# Side-chain choices in a nanobody against an EthD family reductase

The target was a bacterial EthD family reductase: MIRVLTLYPSKEGSKFNFDYYINKHMKLVRDRLGDSLLKDEVDQGLGTIEPGTPAPFQVVCHMWFNSMDEMRESMGTHGPELVADIPNYTDIVPVSQVSEISVS

The starting nanobody, numbered sequentially along its chain, was: EVQLVESGGGLVQPGGSLRLSCAASGFTSDWFHGIGWVRRAPGKGEELVAYIFPTFDMTWYADSVKGRFTISADISKNTAYLQMNSLRVEDTAVYYCARARIVSKDELGLDYWGQGTLVTVSS

A model of the two together, with the target as the first chain:
């Protein structure tokens, strides 16, 4: 089982429309990826472990897939449409990481 | 530091072929970044020729080059290639590669331009 993180860095002056992200973008993501997307979670950054410190990432999306091959096939088919929606909610270029889940 | 370096330009006769390379450093292609080719001919503006987002296996071609040009990438070498077949005199231009980002449904953003490589198609 693999996890894909999409991390939106906190940047001074950047824009992030969270209502659009949750109600439109993530609905589009679930609709397009369908059964290949086992689960998704979205976090809003609260800070670091150091009090009063801004979160390095203001939004983090978690997506679970059965395998690398299933993720690549699903994102290869639908990814361009999903990435093209990003400007509708943010001017941030996100960072991604694909990980194998070793302990759950 | 992000850098892109073109190579493979030269003089070729009409109907001939060339393969351009774009070696990238300081970034790798991912969902959010790809590589695009733009050409600039004397007396004409810039024309986006082709782009590739290797992580989606997504390519695009201008109508002027469809069926003649093929863009590809070797992710392990962080290099994109533009195979140009059936070349015509109107393909004569300086060819630049740049890092690509999807800006909207129909718009591509380009930054970190290479220095360009000259392609001359002449009898």
């Amino acid at each position: 089982m693999i996890r894909v993180l999409t991390l939106y860095p906190s940047k001074e002056g950047s824009k992030f429309n969270f209502d659009y992200y949750i109600n439109k973008h993530m609905k589009l993501v679930r609709d397009r990826l369908g059964d290949s997307l086992l689960k998704d979670e979205v976090d809003q950054g609260l800070g670091t472990i150091e009090p009063g410190t801004p979160a390095p990432f203001q939004v983090v999306c978690h997506m679970w897939f059965n395998s690398m091959d299933e993720m690549r096939e699903s994102m290869g088919t639908h990814g361009p449409e999903l990435v093209a929606d990003i400007p509708n909610y943010t001017d941030i270029v996100p960072v991604s990481q694909v990980s194998e889940i070793s302990v759950s | 530091e992000v850098q892109l370096v073109e190579s493979g330009g030269g003089l070729v006769q009409p109907g001939g072929s060339l393969r351009l390379s774009c070696a990238a450093s300081g970034f790798t292609s991912d969902w959010f970044h790809g590589i695009g080719w733009v050409r600039r001919a004397p007396g004409k503006g810039e024309e986006l020729v082709a782009y590739i987002f290797p992580t989606f296996d997504m390519t695009w071609y201008a109508d002027s080059v469809k069926g003649r040009f093929t863009i590809s990438a070797d992710i392990s070498k962080n290099t994109a290639y533009l195979q140009m077949n059936s070349l015509r005199v109107e393909d004569t231009a300086v060819y630049y590669c740049a890092r690509a980002r999807i800006v909207s449904k129909d718009e591509l953003g380009l930054d970190y331009w290479g220095q360009g490589t000259l392609v001359t198609v002449s009898s």

All structures and binding effects described here were computed, and none was measured in an experiment.

## 1. R101Y

R101Y in the binder was expected to lower affinity for the target. In the starting design, this CDR3 arginine only grazed V93 in a target loop. The tyrosine variant could not be placed reliably on the target, so the contacts did not explain why such a marginal residue mattered. The starting design remained the current lead.

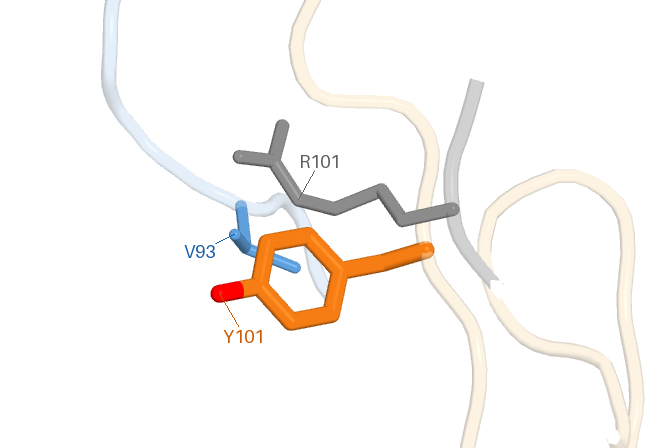
Binder mutation R101Y beside target V93, with the old side chain in gray, the new one in orange and the target residue in blue. The close-ups each come from a single predicted structure, whose polar contacts are dashed; the discussion ignores those that don't recur across predictions.

## 2. F32I and R101Y

The predicted binding outlook for F32I with R101Y was negative. Binder F32, in CDR1, had rested against target V83, I86, P94 and S96, a largely nonpolar patch where helix, loop and strand met. Isoleucine preserved the hydrophobic character but lacked the broad, flat ring. With no dependable model of the complex, and with R101Y already unfavorable alone, the effect of F32I could not be separated out. Neither mutation was kept.

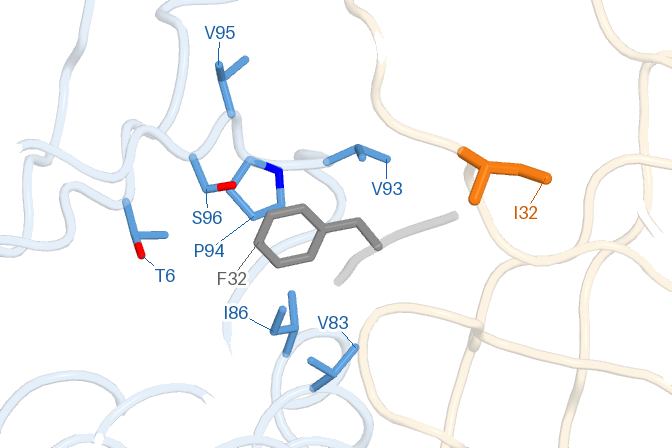
F32I, with the variant laid onto the earlier design's pose, among target T6, V83, I86, V93, P94, V95 and S96.

## 3. F32S

Predicted binding went down with F32S. This variant changed binder position 32 alone, replacing its aromatic ring with a small polar group. Its binding arrangement was uncertain, but serine was probably too short to cover target V83 and I86 as phenylalanine had. The starting design stayed in the lead.

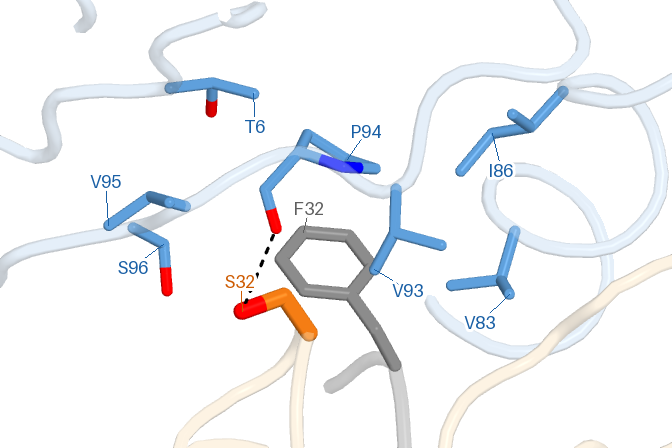
F32S among target T6, V83, I86, V93, P94, V95 and S96.

## 4. F32Y and H33Y

With F32Y and H33Y, the binder was predicted to hold the target much more tightly. Binder Y32 retained the packing against target V83, I86 and P94, extended it to V93 and V95, and formed a hydrogen bond with S96. Next to it in CDR1, Y33 settled against target V93, which histidine had only brushed.

Tyrosine plausibly suited position 32 because it offered both a ring for the nonpolar patch and a hydroxyl for the serine at its edge. The two mutations arrived together, however, so neither could take the credit alone. This variant became the current lead.

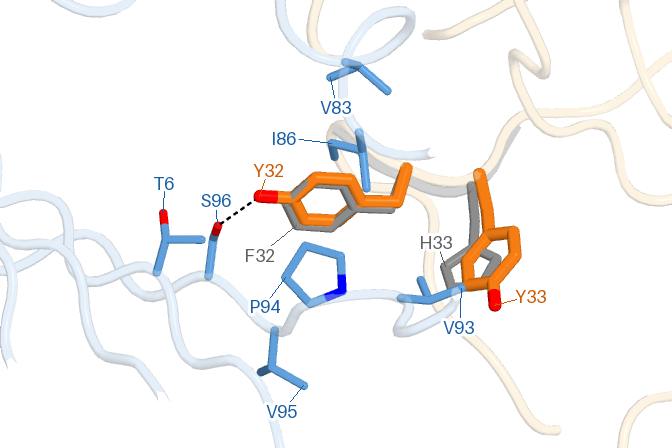
F32Y and H33Y with target T6, V83, I86, V93, P94, V95 and S96.

## 5. R101Y

Made in the new lead, R101Y was expected to lower affinity sharply. Binder R101 had by now come to lie against target V93, whereas tyrosine found no lasting contact. The neighboring binder residue I102 also lost its packing on target V83.

Although charged at its tip, arginine had a flexible hydrocarbon stem that could fit against a valine. A rigid ring may have been unable to follow that path, disturbing the adjacent part of CDR3. R101 was retained.

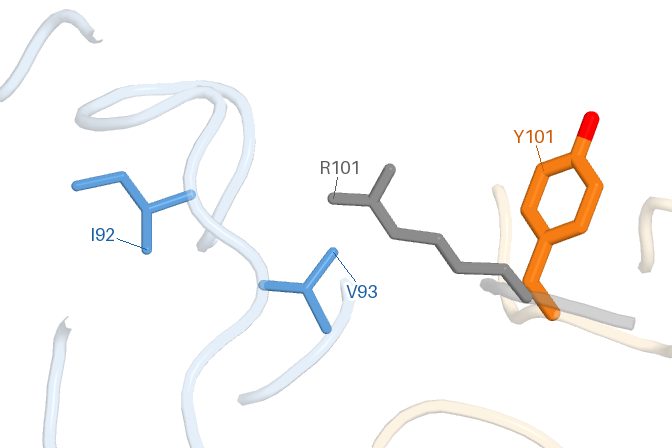
R101Y beside target I92 and V93.

## 6. Y33W and R101W

For Y33W with R101W, the computed outlook was strongly negative. In the current lead, binder Y33 and R101 both leaned on target V93. Two bulky indole rings may have crowded that spot, but the variant gave no trustworthy pose in which to check this, and the cost could not be assigned to either mutation. Both were dropped.

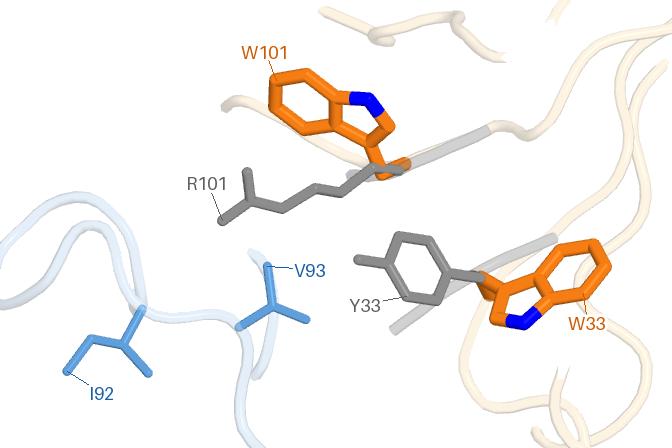
Y33W and R101W, with the variant laid onto the earlier design's pose, near target I92 and V93.

## 7. S29F

Predicted binding went up with S29F. Neither serine nor phenylalanine at this CDR1 position made a persistent contact with the target, so the contacts did not account for the gain. An effect on the shape of the loop carrying binder W31, Y32 and Y33 was possible but unproven. S29F was carried forward in the current lead.

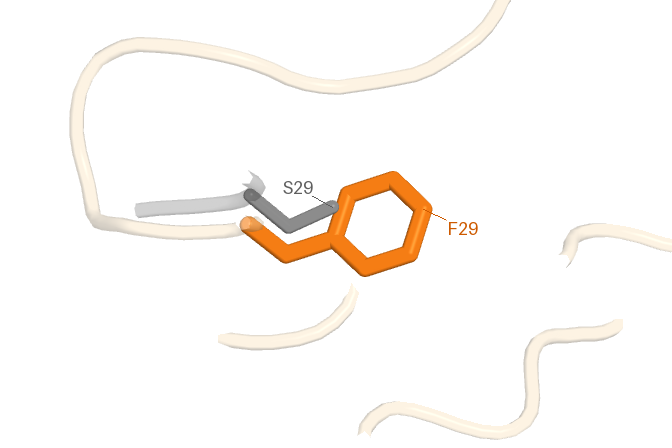
S29F in the binder, with no target residue close enough to be drawn.

## 8. F56V

With F56V, the binder was predicted to bind far less tightly. Binder F56, in CDR2, had lain across target M75, G79, P80 and V83. Because glycine lacked a side chain, this helical surface presumably left room for a flat ring to approach closely. Valine was probably too short to span it, although no reliable pose emerged to confirm that. The lead kept F56.

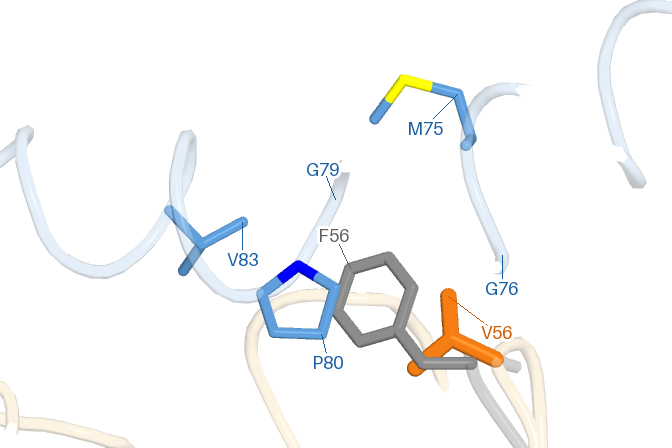
F56V, with the variant laid onto the earlier design's pose, against target M75, G76, G79, P80 and V83.

## 9. S104A

S104A in the binder was expected to raise affinity. This CDR3 position made only glancing contact with target A84, both before and after the mutation. Removing a hydroxyl beside a nonpolar methyl group might have helped, but no new contact explained the improvement. The variant became the current lead, now carrying S29F, F32Y, H33Y and S104A.

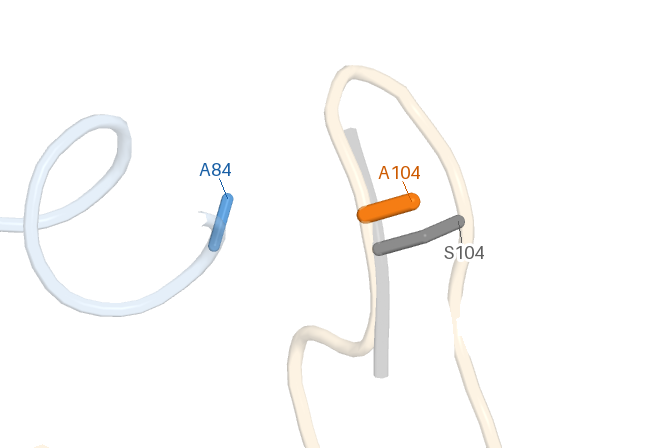
S104A beside target A84.

## 10. Y32W

The modelled binding outlook for Y32W was negative. Tryptophan kept the packing on target V83, I86, V93 and P94 and added packing on T6 and S96. However, the hydrogen bond to S96 gave way to one with the backbone of P94. Nearby, binder W31 lost contact with target S96 and gained it with M63.

A wider footprint was therefore no guarantee of improvement. The larger ring may have nudged its neighbor aside while giving up a better-placed hydrogen bond. Y32 stayed.

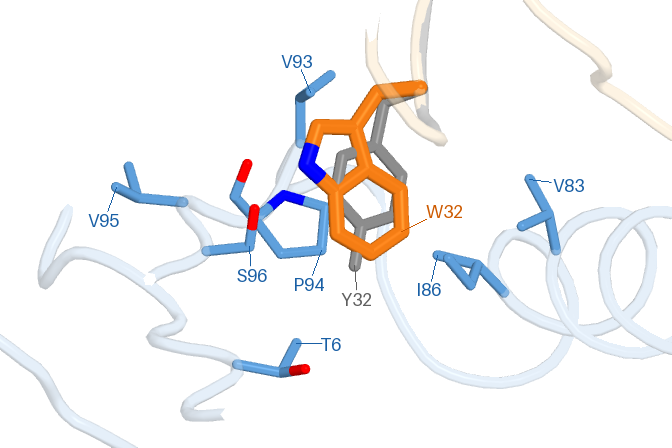
Y32W among target T6, V83, I86, V93, P94, V95 and S96.

## 11. Y32T

Computed binding fell steeply with Y32T. Threonine packed only against target V93, giving up V83, I86, P94 and the hydrogen bond to S96. Binder R101 also came away from target V93. A hydroxyl on a short side chain was apparently no substitute for one held at the end of a ring, and the lead was unchanged.

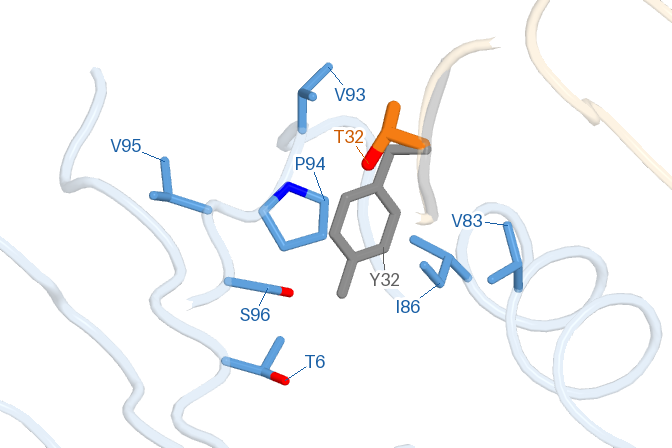
Y32T with target T6, V83, I86, V93, P94, V95 and S96.

## 12. Y33K

With Y33K, the binder was expected to grip the target much less tightly. Lysine made no stable contact where tyrosine had covered target V93. The loss spread to binder Y32, which no longer packed on V93 or hydrogen-bonded to target S96. This suggested that the ring at position 33 both supplied its own contact and helped to position its neighbor. The lead retained Y33.

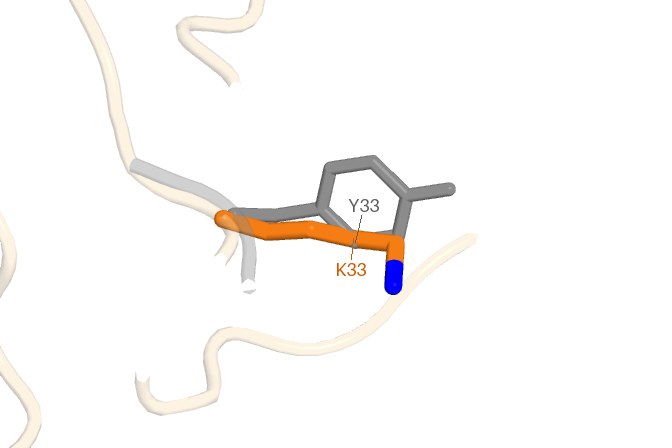
Y33K, with the old binder laid onto the new pose and no target residue near enough to be drawn.

## 13. Y32S

Y32S in the binder was expected to reduce affinity greatly. Serine formed a hydrogen bond to the backbone of target P94, but all of the tyrosine's packing disappeared, along with its bond to S96. Binder W31 also lost its contact with target S96. As with threonine, the likely problem was the missing ring, for which a new polar contact did not compensate. The mutation was discarded.

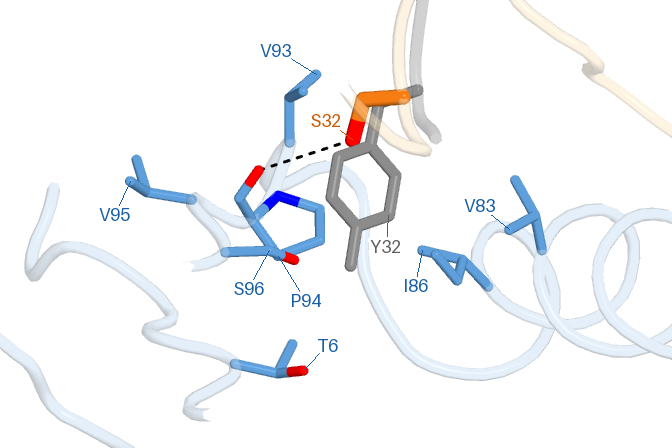
Y32S among target T6, V83, I86, V93, P94, V95 and S96.

## 14. Y33G and F56Y

The predicted outlook for Y33G with F56Y was strongly negative. Glycine at binder position 33 had no sustained target contact, and binder Y32 and R101 both lost their packing on target V93. In CDR2, Y56 still met target G79 and P80 but no longer reached M75 or V83.

Removing the CDR1 ring may have loosened the cluster around V93, while the added hydroxyl may have fitted poorly on the nonpolar helical surface. Either or both could have caused the decline, and neither mutation was kept.

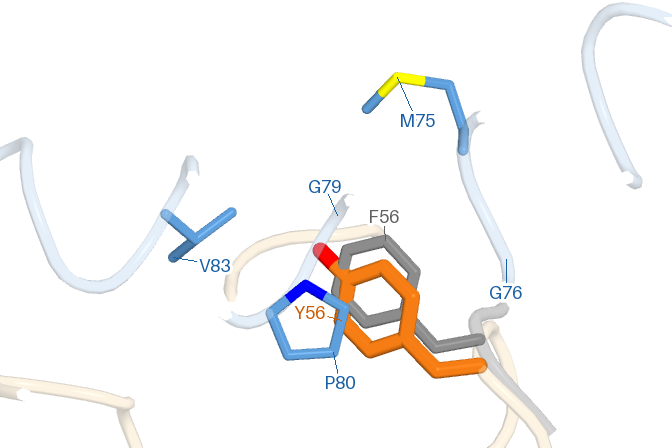
F56Y against target M75, G76, G79, P80 and V83.

## 15. V103I and A104V

Modelled binding dropped sharply with V103I and A104V. Before and after, binder position 103 only skimmed target A84 and P87, and position 104 only skimmed A84, so the contacts left the loss unexplained. Both mutations added bulk to CDR3 and might have strained the loop, but neither was tested alone. The current lead stood.

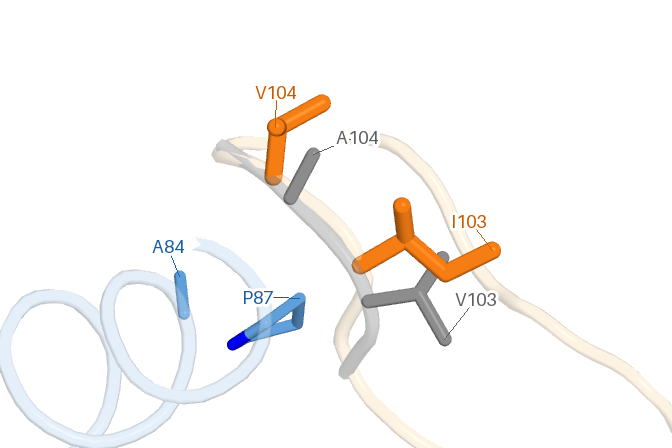
V103I and A104V near target A84 and P87.

## 16. F56L

With F56L, the binder was predicted to bind much more weakly. Leucine preserved contact with target G79, P80 and V83 but lost M75, and binder I102 lost its packing on target P80. Together with F56V, this suggested that hydrophobicity alone was insufficient here, and that the reach and flatness of phenylalanine mattered. F56 was retained.

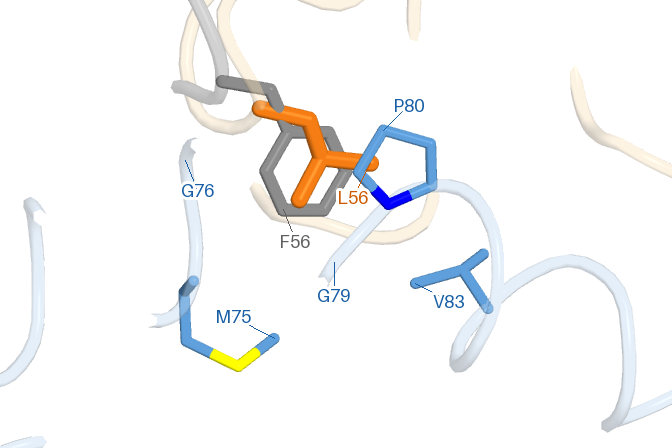
F56L against target M75, G76, G79, P80 and V83.

## The final design and what the target favored

The best design overall was variant 9, which combined S29F, F32Y, H33Y and S104A. Its interface was modelled with confidence, and its predicted binding was far better than that of the start.

Its sequence was: EVQLVESGGGLVQPGGSLRLSCAASGFTFDWYYGIGWVRRAPGKGEELVAYIFPTFDMTWYADSVKGRFTISADISKNTAYLQMNSLRVEDTAVYYCARARIVAKDELGLDYWGQGTLVTVSS

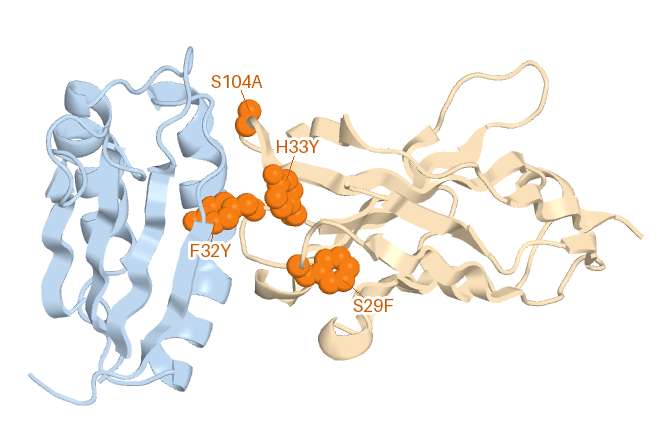
The whole final complex, with the target in pale blue, the binder in pale orange and the side chains that differ from the start as orange spheres.

The predictions favored a binder that covered a mostly nonpolar surface with closely fitted rings. Binder position 32 did best as tyrosine, packing on target V83, I86, V93 and P94 and hydrogen-bonding to S96. Tyrosine at 33 and arginine at 101 shared target V93, while phenylalanine at 56 spanned target M75, G79, P80 and V83. The hydrophobic binder residues W31, M58 and I102 completed the interface, although they were never varied. Phenylalanine at 29 and alanine at 104 were also favored, for reasons the contacts did not reveal.

The predictions argued against small residues or tryptophan at binder position 32, lysine at 33, valine or leucine at 56, tyrosine at 101, and enlarging 103 and 104 together. At the central positions, they favored side chains whose shape matched the target and preserved the contacts of their neighbors.